Tuning a nanobody against an acyl carrier protein

The target is an acyl carrier protein from Prevotellaceae: MSRQQEIAQIVLEILEEPISEKSINEIINSQNITDMGMTSLNMVMFIVELENKYDCKIDITGLCTKDMHTVAGWCKLIDKVITK

The starting nanobody, numbered sequentially like the target: EVQLVESGGGLVQPGGSLRLSCAASGGTIDRAVMGWFRQAPGKEREFVAAIYTRIDLTAYADSVKGRFTISADNSKNTAYLQMNSLKPEDTAVYYCAKIPRVRDVDWGQGTLVTVSS

Structure prediction before any mutation:
């Protein structure tokens, strides 16, 4: 499973939505995942789940809001943190 | 397993303030998501506020945003809810929770907050 697919699956789990090839691709292709029903609590839990899955610490103080809107943006951030 | 004890509830007039405390034992609140939920009579339990204690990242229900502030003191193993500008609709039993993952929430026993003239 690609990292983009892994991150999309976490989004679906938090939203309590069915996980399928179609729904994974909808999340991956979304221009703004916050428009898909992510509450502020959901975003807190999303960050926690990313840190747990990738055993990393995410520094949210330097994040651009565009990067936080897409799976690709989060994937880029995670790749940078875990390769460092 | 963690045990959570809420305190600080009581009777207050509209426009007043209360500070709720949630003391944890048997486990740490460090690097955890701590939350407050409330349940008014005849209603379902609803989310109020949460904090991820590693980075103090917070979330609030729209109905309390700007009036309530969640915080945590890891050295005292205690989470807090500062409630300002209280309204009668804030009347509820307030529950503290530790949310280590999506499922398996640890709940406190609740503390009653009554806002009335």
């Amino acid at each position: 499973m690609s990292r983009q697919q892994e991150i999309a699956q976490i989004v679906l789990e938090i939203l309590e939505e069915p996980i399928s090839e179609k729904s994974i691709n909808e999340i991956i292709n979304s221009q703004n995942i916050t428009d898909m029903g992510m509450t502020s609590l959901n975003m807190v839990m999303f960050i926690v789940e990313l840190e747990n899955k990738y055993d990393c610490k995410i520094d949210i103080t330097g994040l651009c809001t565009k990067d936080m809107h897409t799976v690709a943006g989060w994937c880029k951030l995670i790749d940078k943190v875990i390769t460092k | 397993e963690v045990q959570l004890v809420e305190s600080g509830g009581g009777l207050v007039q509209p426009g007043g303030s209360l500070r709720l405390s949630c003391a944890a034992s048997g486990g740490t609140i460090d690097r955890a998501v701590m939350g407050w939920f409330r349940q008014a009579p005849g209603k379902e339990r609803e989310f109020v506020a949460a904090i991820y204690t590693r980075i103090d990242l917070t979330a609030y229900a729209d109905s309390v945003k700007g009036r309530f502030t969640i915080s945590a003191d890891n050295s005292k193993n205690t989470a807090y809810l500062q409630m300002n500008s209280l309204k009668p609709e804030d009347t509820a039993v307030y529950y503290c929770a530790k949310i280590p993952r999506v499922r398996d929430v640890d709940w406190g026993q609740g503390t009653l907050v009554t806002v009335s003239s």

Every structure and outcome here comes from a computer prediction, with no assay behind it.

The first mutant is Y52->H + A59->E + R101->N. In the nanobody's CDR2, Y52 packs against the target's V48 and E51 and hydrogen bonds to E51, while A59 rests on S40 and L41. In CDR3, R101 forms a salt bridge with the target's E49. Following these substitutions, predicted binding is severely impaired. No reliable pose emerges, so the damage can't be traced to one change.

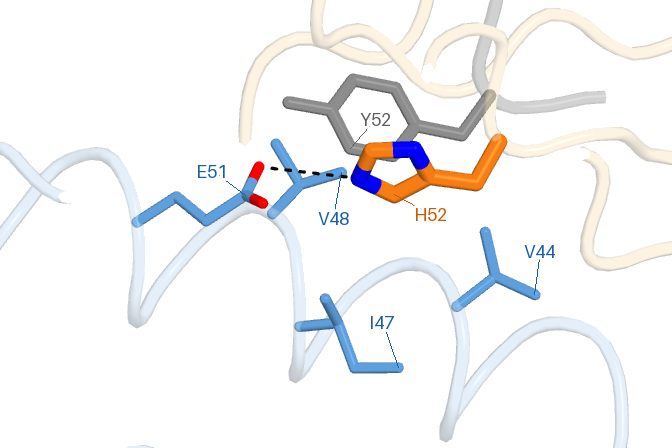
Y52->H near the target's V44, I47, V48 and E51, with the old side chain gray, the new one orange and target residues blue. These views use one predicted model apiece and draw its polar contacts as dashes; the description keeps to bonds found in a majority of the models.

Next comes R31->Y + A59->M + R101->A. R31, in CDR1, sits near the like-charged K57 of the target, and the other two hold the contacts just described. The binder is now expected to bind much less readily, again without a convincing pose. Any relief from charge repulsion seems outweighed, perhaps by crowding at position 59.

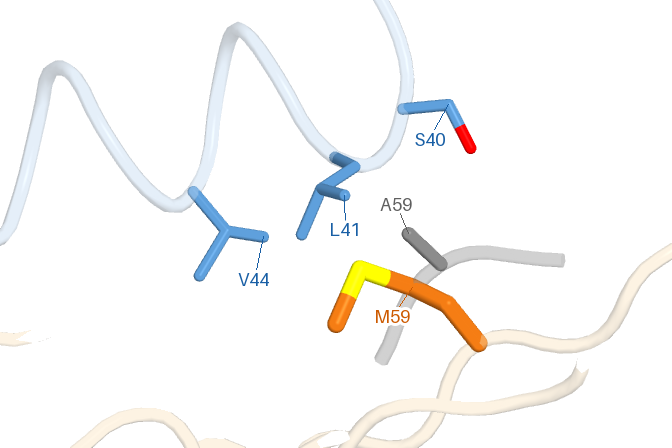
A59->M beside the target's S40, L41 and V44.

I99->M + P100->A alters CDR3, where I99 lies against the target's M45 and P100 has no steady partner. This variant is predicted to bind better and becomes the baseline. M99 reaches both L41 and M45, A100 grazes V48 and N52, and the binder's V102 picks up I14, though A59 lets go of L41. Flexible methionine may fit this hydrophobic patch better, and removing proline may let the loop settle.

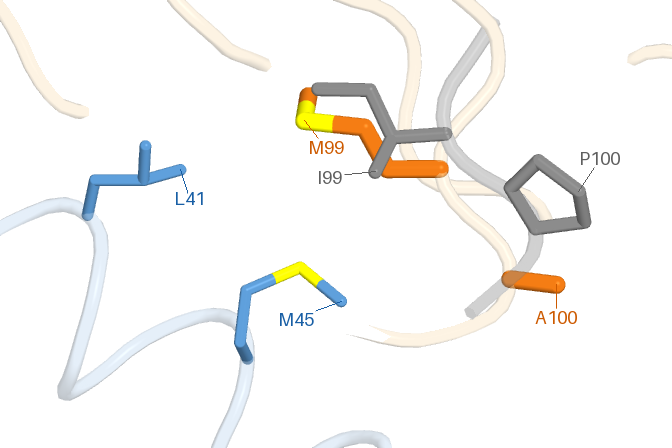
I99->M + P100->A with the target's L41 and M45.

In R54->D + R103->H, the CDR2 arginine salt-bridges the target's E51, packs against K57 and hydrogen bonds to the I58 backbone. R103, in CDR3, only brushes E13 and E16. The prediction classes this mutant as affinity-reducing. H103 stays peripheral, while D54 pairs with K57 but puts a negative charge beside E51, probably a poor trade. The binder's I55 also loses I60.

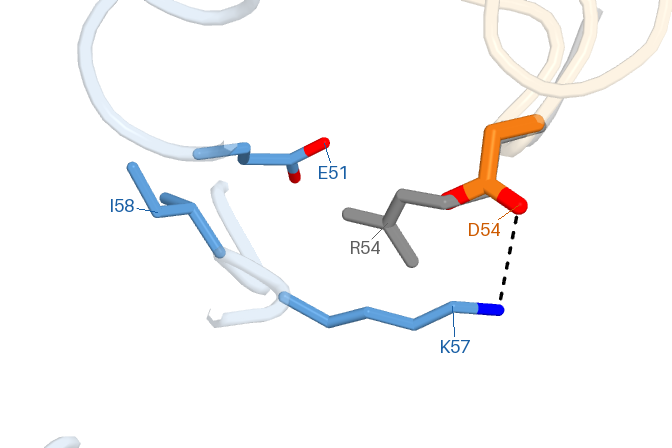
R54->D among the target's E51, K57 and I58.

L57->W + M99->L replaces a CDR2 leucine lying on the target's V44 and I60, and the methionine spanning L41 and M45. In silico, affinity declines relative to the baseline. W57 reaches M43, I47, I60 and M68 but leaves V44, and L99 keeps only M45. The binder's R103 gains E16 as V102 loses I14. A bigger ring touches more residues without necessarily fitting better.

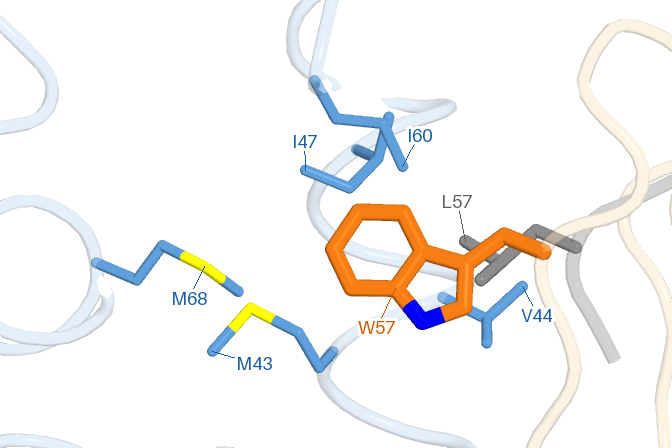
L57->W with the target's M43, V44, I47, I60 and M68.

D30->S + V33->P + R101->S changes two CDR1 residues, D30 with no steady contact and V33 on the target's V44 and M45, along with the arginine paired with E49. The complex shows improved predicted binding, and all three are carried forward. P33 covers V44 and V48, S101 makes only light contact, and S30 stays free. The binder's I55 gains I47 and the A100 backbone hydrogen bonds to N52, though V102 loses I14. A closer fit apparently makes the salt bridge dispensable.

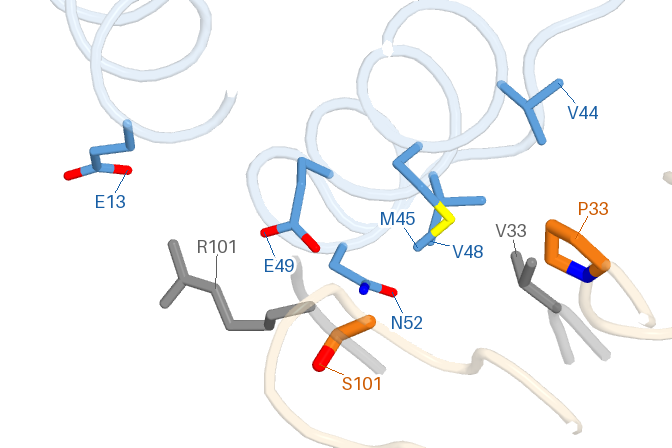
V33->P and R101->S with the target's E13, V44, M45, V48, E49 and N52.

R54->K + I55->T swaps the arginine engaging the target's E51, K57 and I58, and the isoleucine packed against I47 and I60. The binder is now modelled as binding far less readily. K54 keeps the E51 salt bridge but drops the other contacts, and T55 merely skims the surface. Charge alone seems insufficient, and polar threonine probably suits this greasy spot poorly.

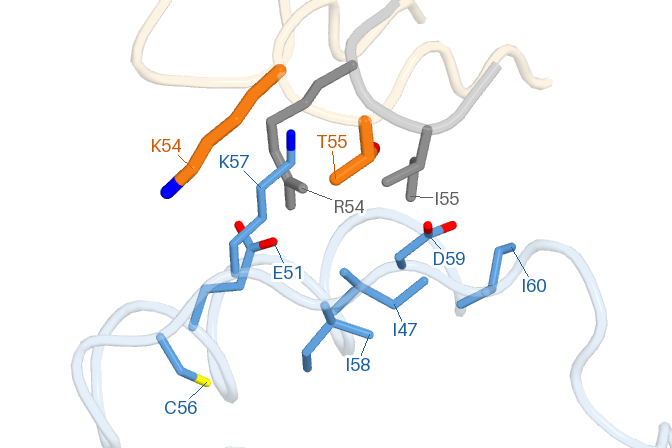
R54->K + I55->T with the target's I47, E51 and C56 through I60.

Y52->I + R54->L + A100->N replaces both side chains that bond to the target's E51, plus the alanine whose backbone bonds to N52. This variant is predicted to bind much worse. No dependable pose is found, plausibly because neither aliphatic replacement offers E51 a polar partner.

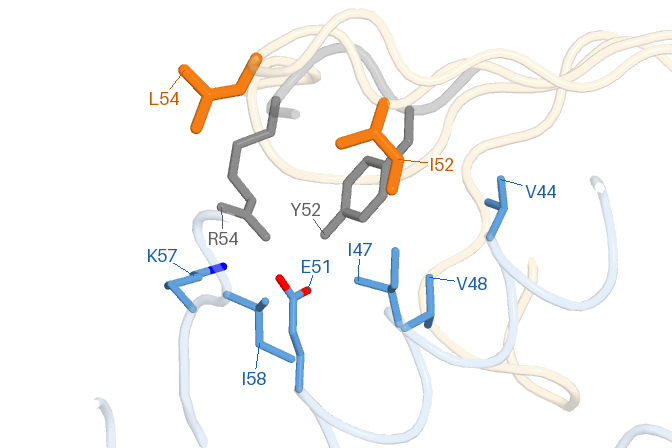
Y52->I and R54->L near the target's V44, I47, V48, E51, K57 and I58.

I55->F + L57->V + A59->V reshapes CDR2, where I55 touches the target's I47 and I60, L57 touches V44 and I60, and A59 touches S40. The computed verdict is strongly affinity-reducing. F55 keeps only I47 and the shorter V57 scarcely reaches its partners, while V59 stays on S40 and Y52 gains V44. Leaving I60 poorly covered may be the cost.

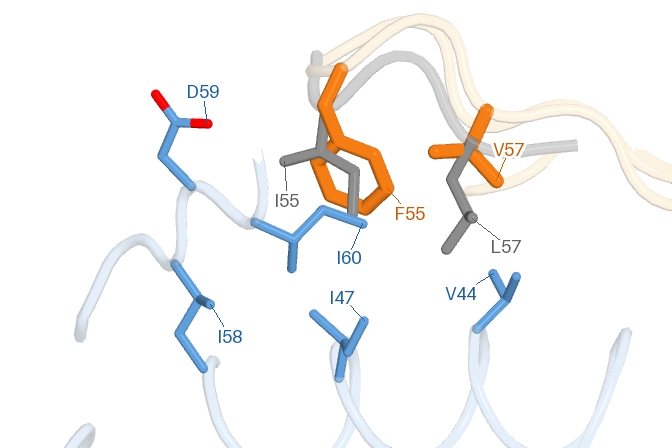
I55->F and L57->V with the target's V44, I47, I58, D59 and I60.

In P33->T + A59->I + V102->A, the proline sits on the target's V44 and V48, and the alanine on S40. V102, in CDR3, packs against M45 and E49, with a backbone hydrogen bond to E49. Modelled affinity falls far below the baseline. T33 shifts to M45 and I59 adds V44, but I55 loses I47 and A102 keeps only glancing contacts. Alanine is probably too small to anchor the loop.

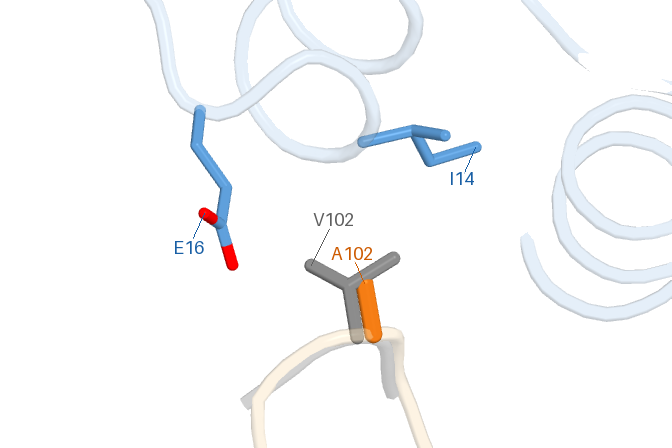
V102->A near the target's I14 and E16, with the old binder laid onto the new pose.

Y52->E + L57->K puts charges in place of the tyrosine on the target's V48 and E51 and the leucine on V44 and I60. Predicted binding is badly impaired, with no trustworthy pose. The glutamate would likely repel E51, and the lysine would bury a charge against hydrophobic residues.

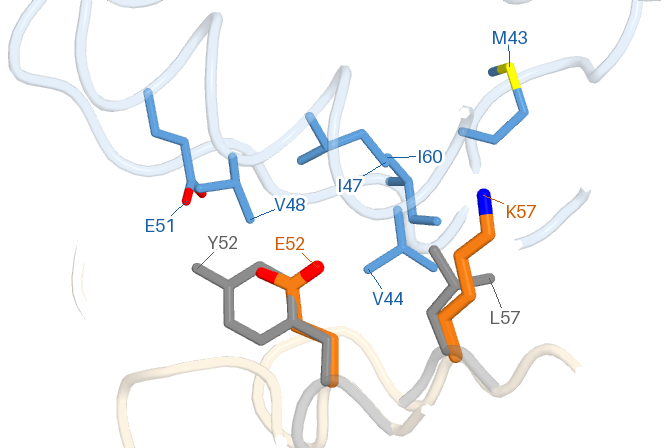
Y52->E + L57->K laid onto the earlier pose, with the target's M43, V44, I47, V48, E51 and I60.

L57->I + A59->V revisits the leucine on the target's V44 and I60 and the alanine on S40. The binder is expected to bind about as before, and the baseline stays. I57 holds only I60, which I55 loses, while V59 and Y52 pick up V44. Gains and losses seem to cancel. Since valine at 59 is tolerated here, the earlier drop with it probably owed more to F55 or V57.

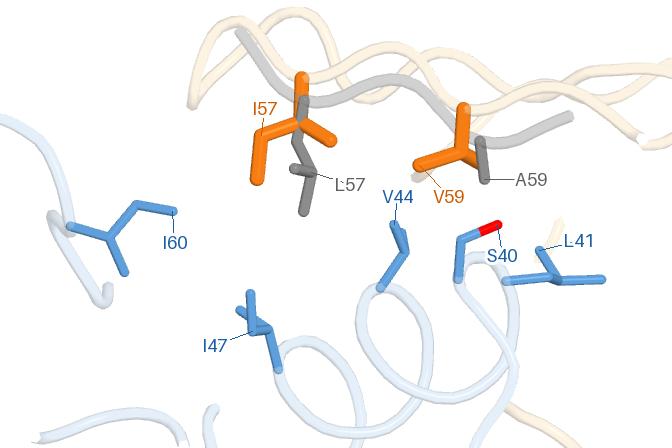
L57->I + A59->V with the target's S40, L41, V44, I47 and I60.

I55->T + S101->R + V102->T changes the isoleucine on the target's I47 and I60, a serine with only faint contacts, and the valine on M45 and E49. This variant is computed to bind far worse. R101 restores the E49 salt bridge and P33 gains M45, but neither threonine packs firmly and A100 loses its bond to N52. The ion pair apparently can't repay those losses.

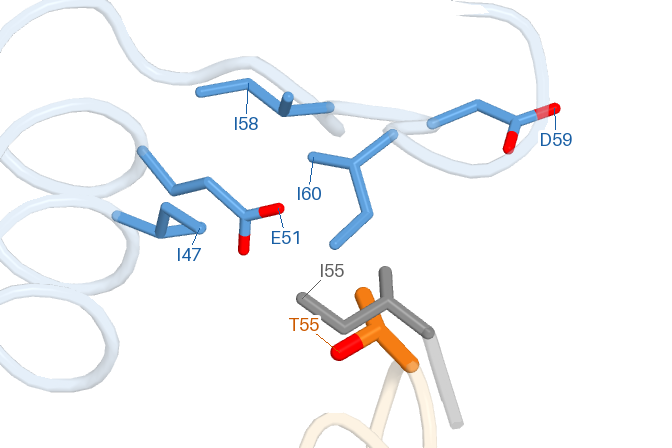
I55->T with the target's E51, I47, I58, D59 and I60.

R54->Y + I55->V + V102->I replaces the arginine engaging the target's E51, K57 and I58, the isoleucine on I47 and I60, and the valine on M45 and E49. The prediction rates it affinity-enhancing, making it the new baseline. Y54 packs against E51 and K57 and forms a backbone hydrogen bond with K57. V55 moves onto K57 too, and Y52 gains V44. I102 adds E13 and I14 to the valine's contacts. Broader packing plausibly outweighs the lost salt bridge, though the credit can't be divided.

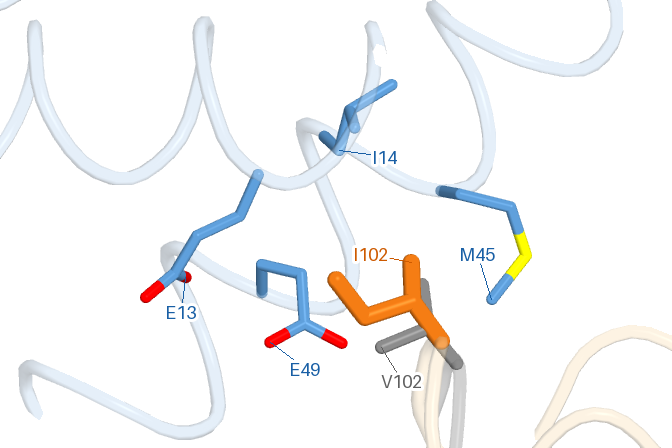
V102->I with the target's E13, I14, M45 and E49.

In L57->Y + A100->E + S101->L, the leucine covers the target's V44 and I60, the alanine's backbone bonds to N52, and the serine lightly touches the same helix. In silico, affinity drops sharply and no credible pose remains. All three replacements are larger, so crowding is possible, and E100 would approach an already acidic surface.

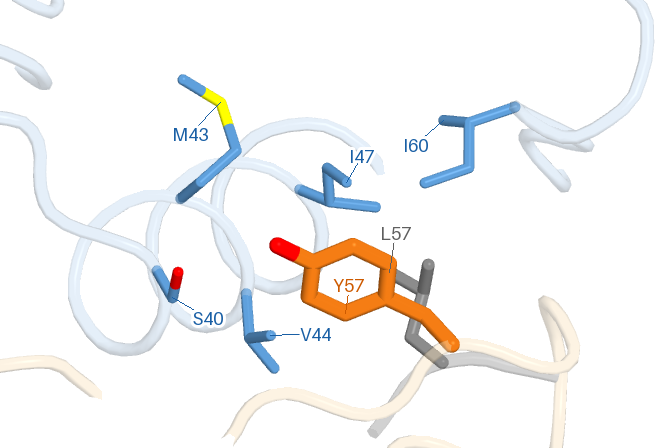
L57->Y near the target's S40, M43, V44, I47 and I60.

Y52->W + A59->G changes the tyrosine now spanning the target's V44, V48 and E51, and the alanine on S40. The complex shows greatly impaired predicted binding, and its pose is uncertain. Tryptophan is bulkier and lacks the hydroxyl suited to E51, while glycine may loosen the backbone.

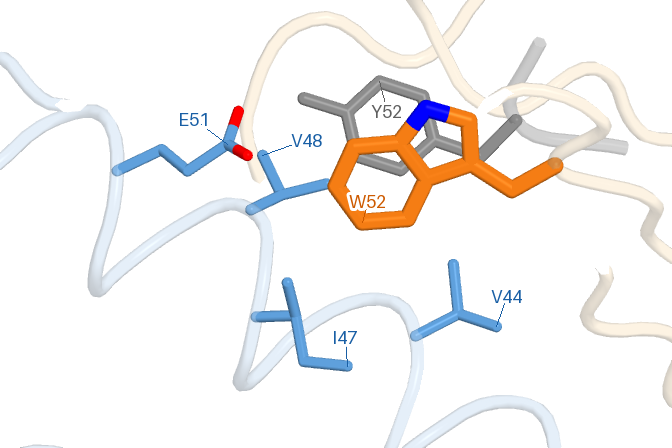
Y52->W beside the target's V44, I47, V48 and E51.

Y52->L + Y54->R + I102->Y alters that same tyrosine, its neighbor on the target's E51 and K57, and the isoleucine on E13, I14, M45 and E49. The binder is now predicted to bind far less readily. R54 regains its bonds to E51 and I58, but L52 hardly makes contact and Y102 loses I14 and M45. V55 slips off K57 and the framework's F37 off L41. Lost hydrophobic packing is the likely explanation.

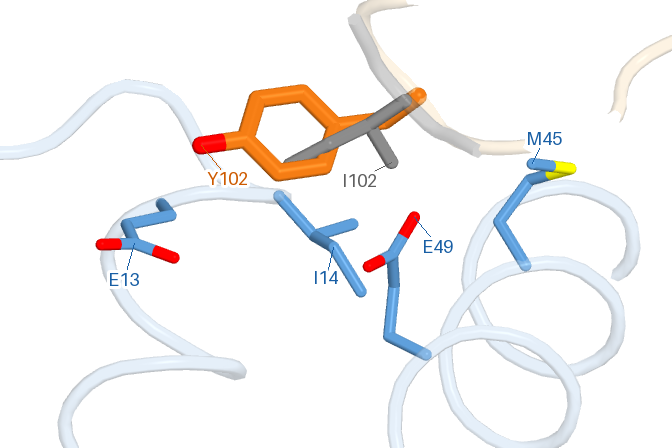
I102->Y with the target's E13, I14, M45 and E49.

V55->I + M99->I returns two positions to their starting residues, replacing the valine on the target's K57 and the methionine on L41 and M45. This variant is modelled as binding much worse. I55 keeps K57 and adds I47, but I99 only grazes the helix and Y52 loses V44. That points toward position 99, where a branched side chain seems to lack methionine's reach.

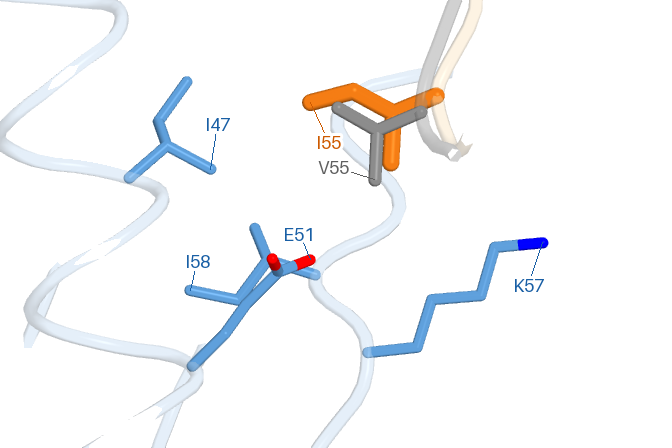
V55->I with the target's I47, E51, K57 and I58.

Y54->P + S101->K replaces the tyrosine against the target's E51 and K57, and the serine near E49. Computationally, this mutant is strongly affinity-reducing. P54 barely reaches K57, and K101 forms no salt bridge. Y52, V55 and I102 each lose a partner, suggesting that both loops sit less snugly.

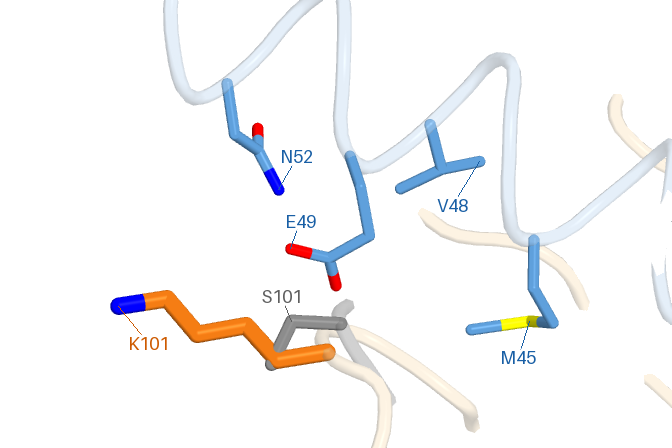
S101->K near the target's M45, V48, E49 and N52.

The best design overall combines I99->M + P100->A, D30->S + V33->P + R101->S and R54->Y + I55->V + V102->I. It is predicted to bind far better than the start, with a confidently modelled interface.

Its sequence is: EVQLVESGGGLVQPGGSLRLSCAASGGTISRAPMGWFRQAPGKEREFVAAIYTYVDLTAYADSVKGRFTISADNSKNTAYLQMNSLKPEDTAVYYCAKMASIRDVDWGQGTLVTVSS

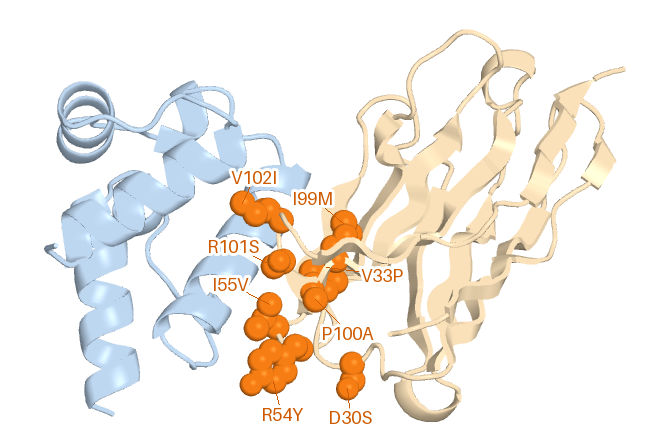
The final complex, with the target pale blue, the binder pale orange and side chains that differ from the start as orange spheres.

The predictions favor close hydrophobic packing along the target helix carrying L41, V44, M45 and V48. The binder supplies compact P33, flexible M99, a medium aliphatic residue at 57 that also reaches I60, and framework F37 and F47 against L41. Tyrosine at 52 combines packing with a hydrogen bond to E51, and every mutant replacing it fares far worse, though always alongside other changes.

At the edges, the models favor Y54 and V55 against the target's K57, and I102 reaching across to E13 and I14. Small residues suit 59, 100 and 101, and the backbones of 100 and 102 bond to N52 and E49. The things to avoid appear to be negative charge beside E51, polar residues at 55 or 102, branching at 99, large or charged side chains at 57 and 59, and salt bridges bought at the expense of packing.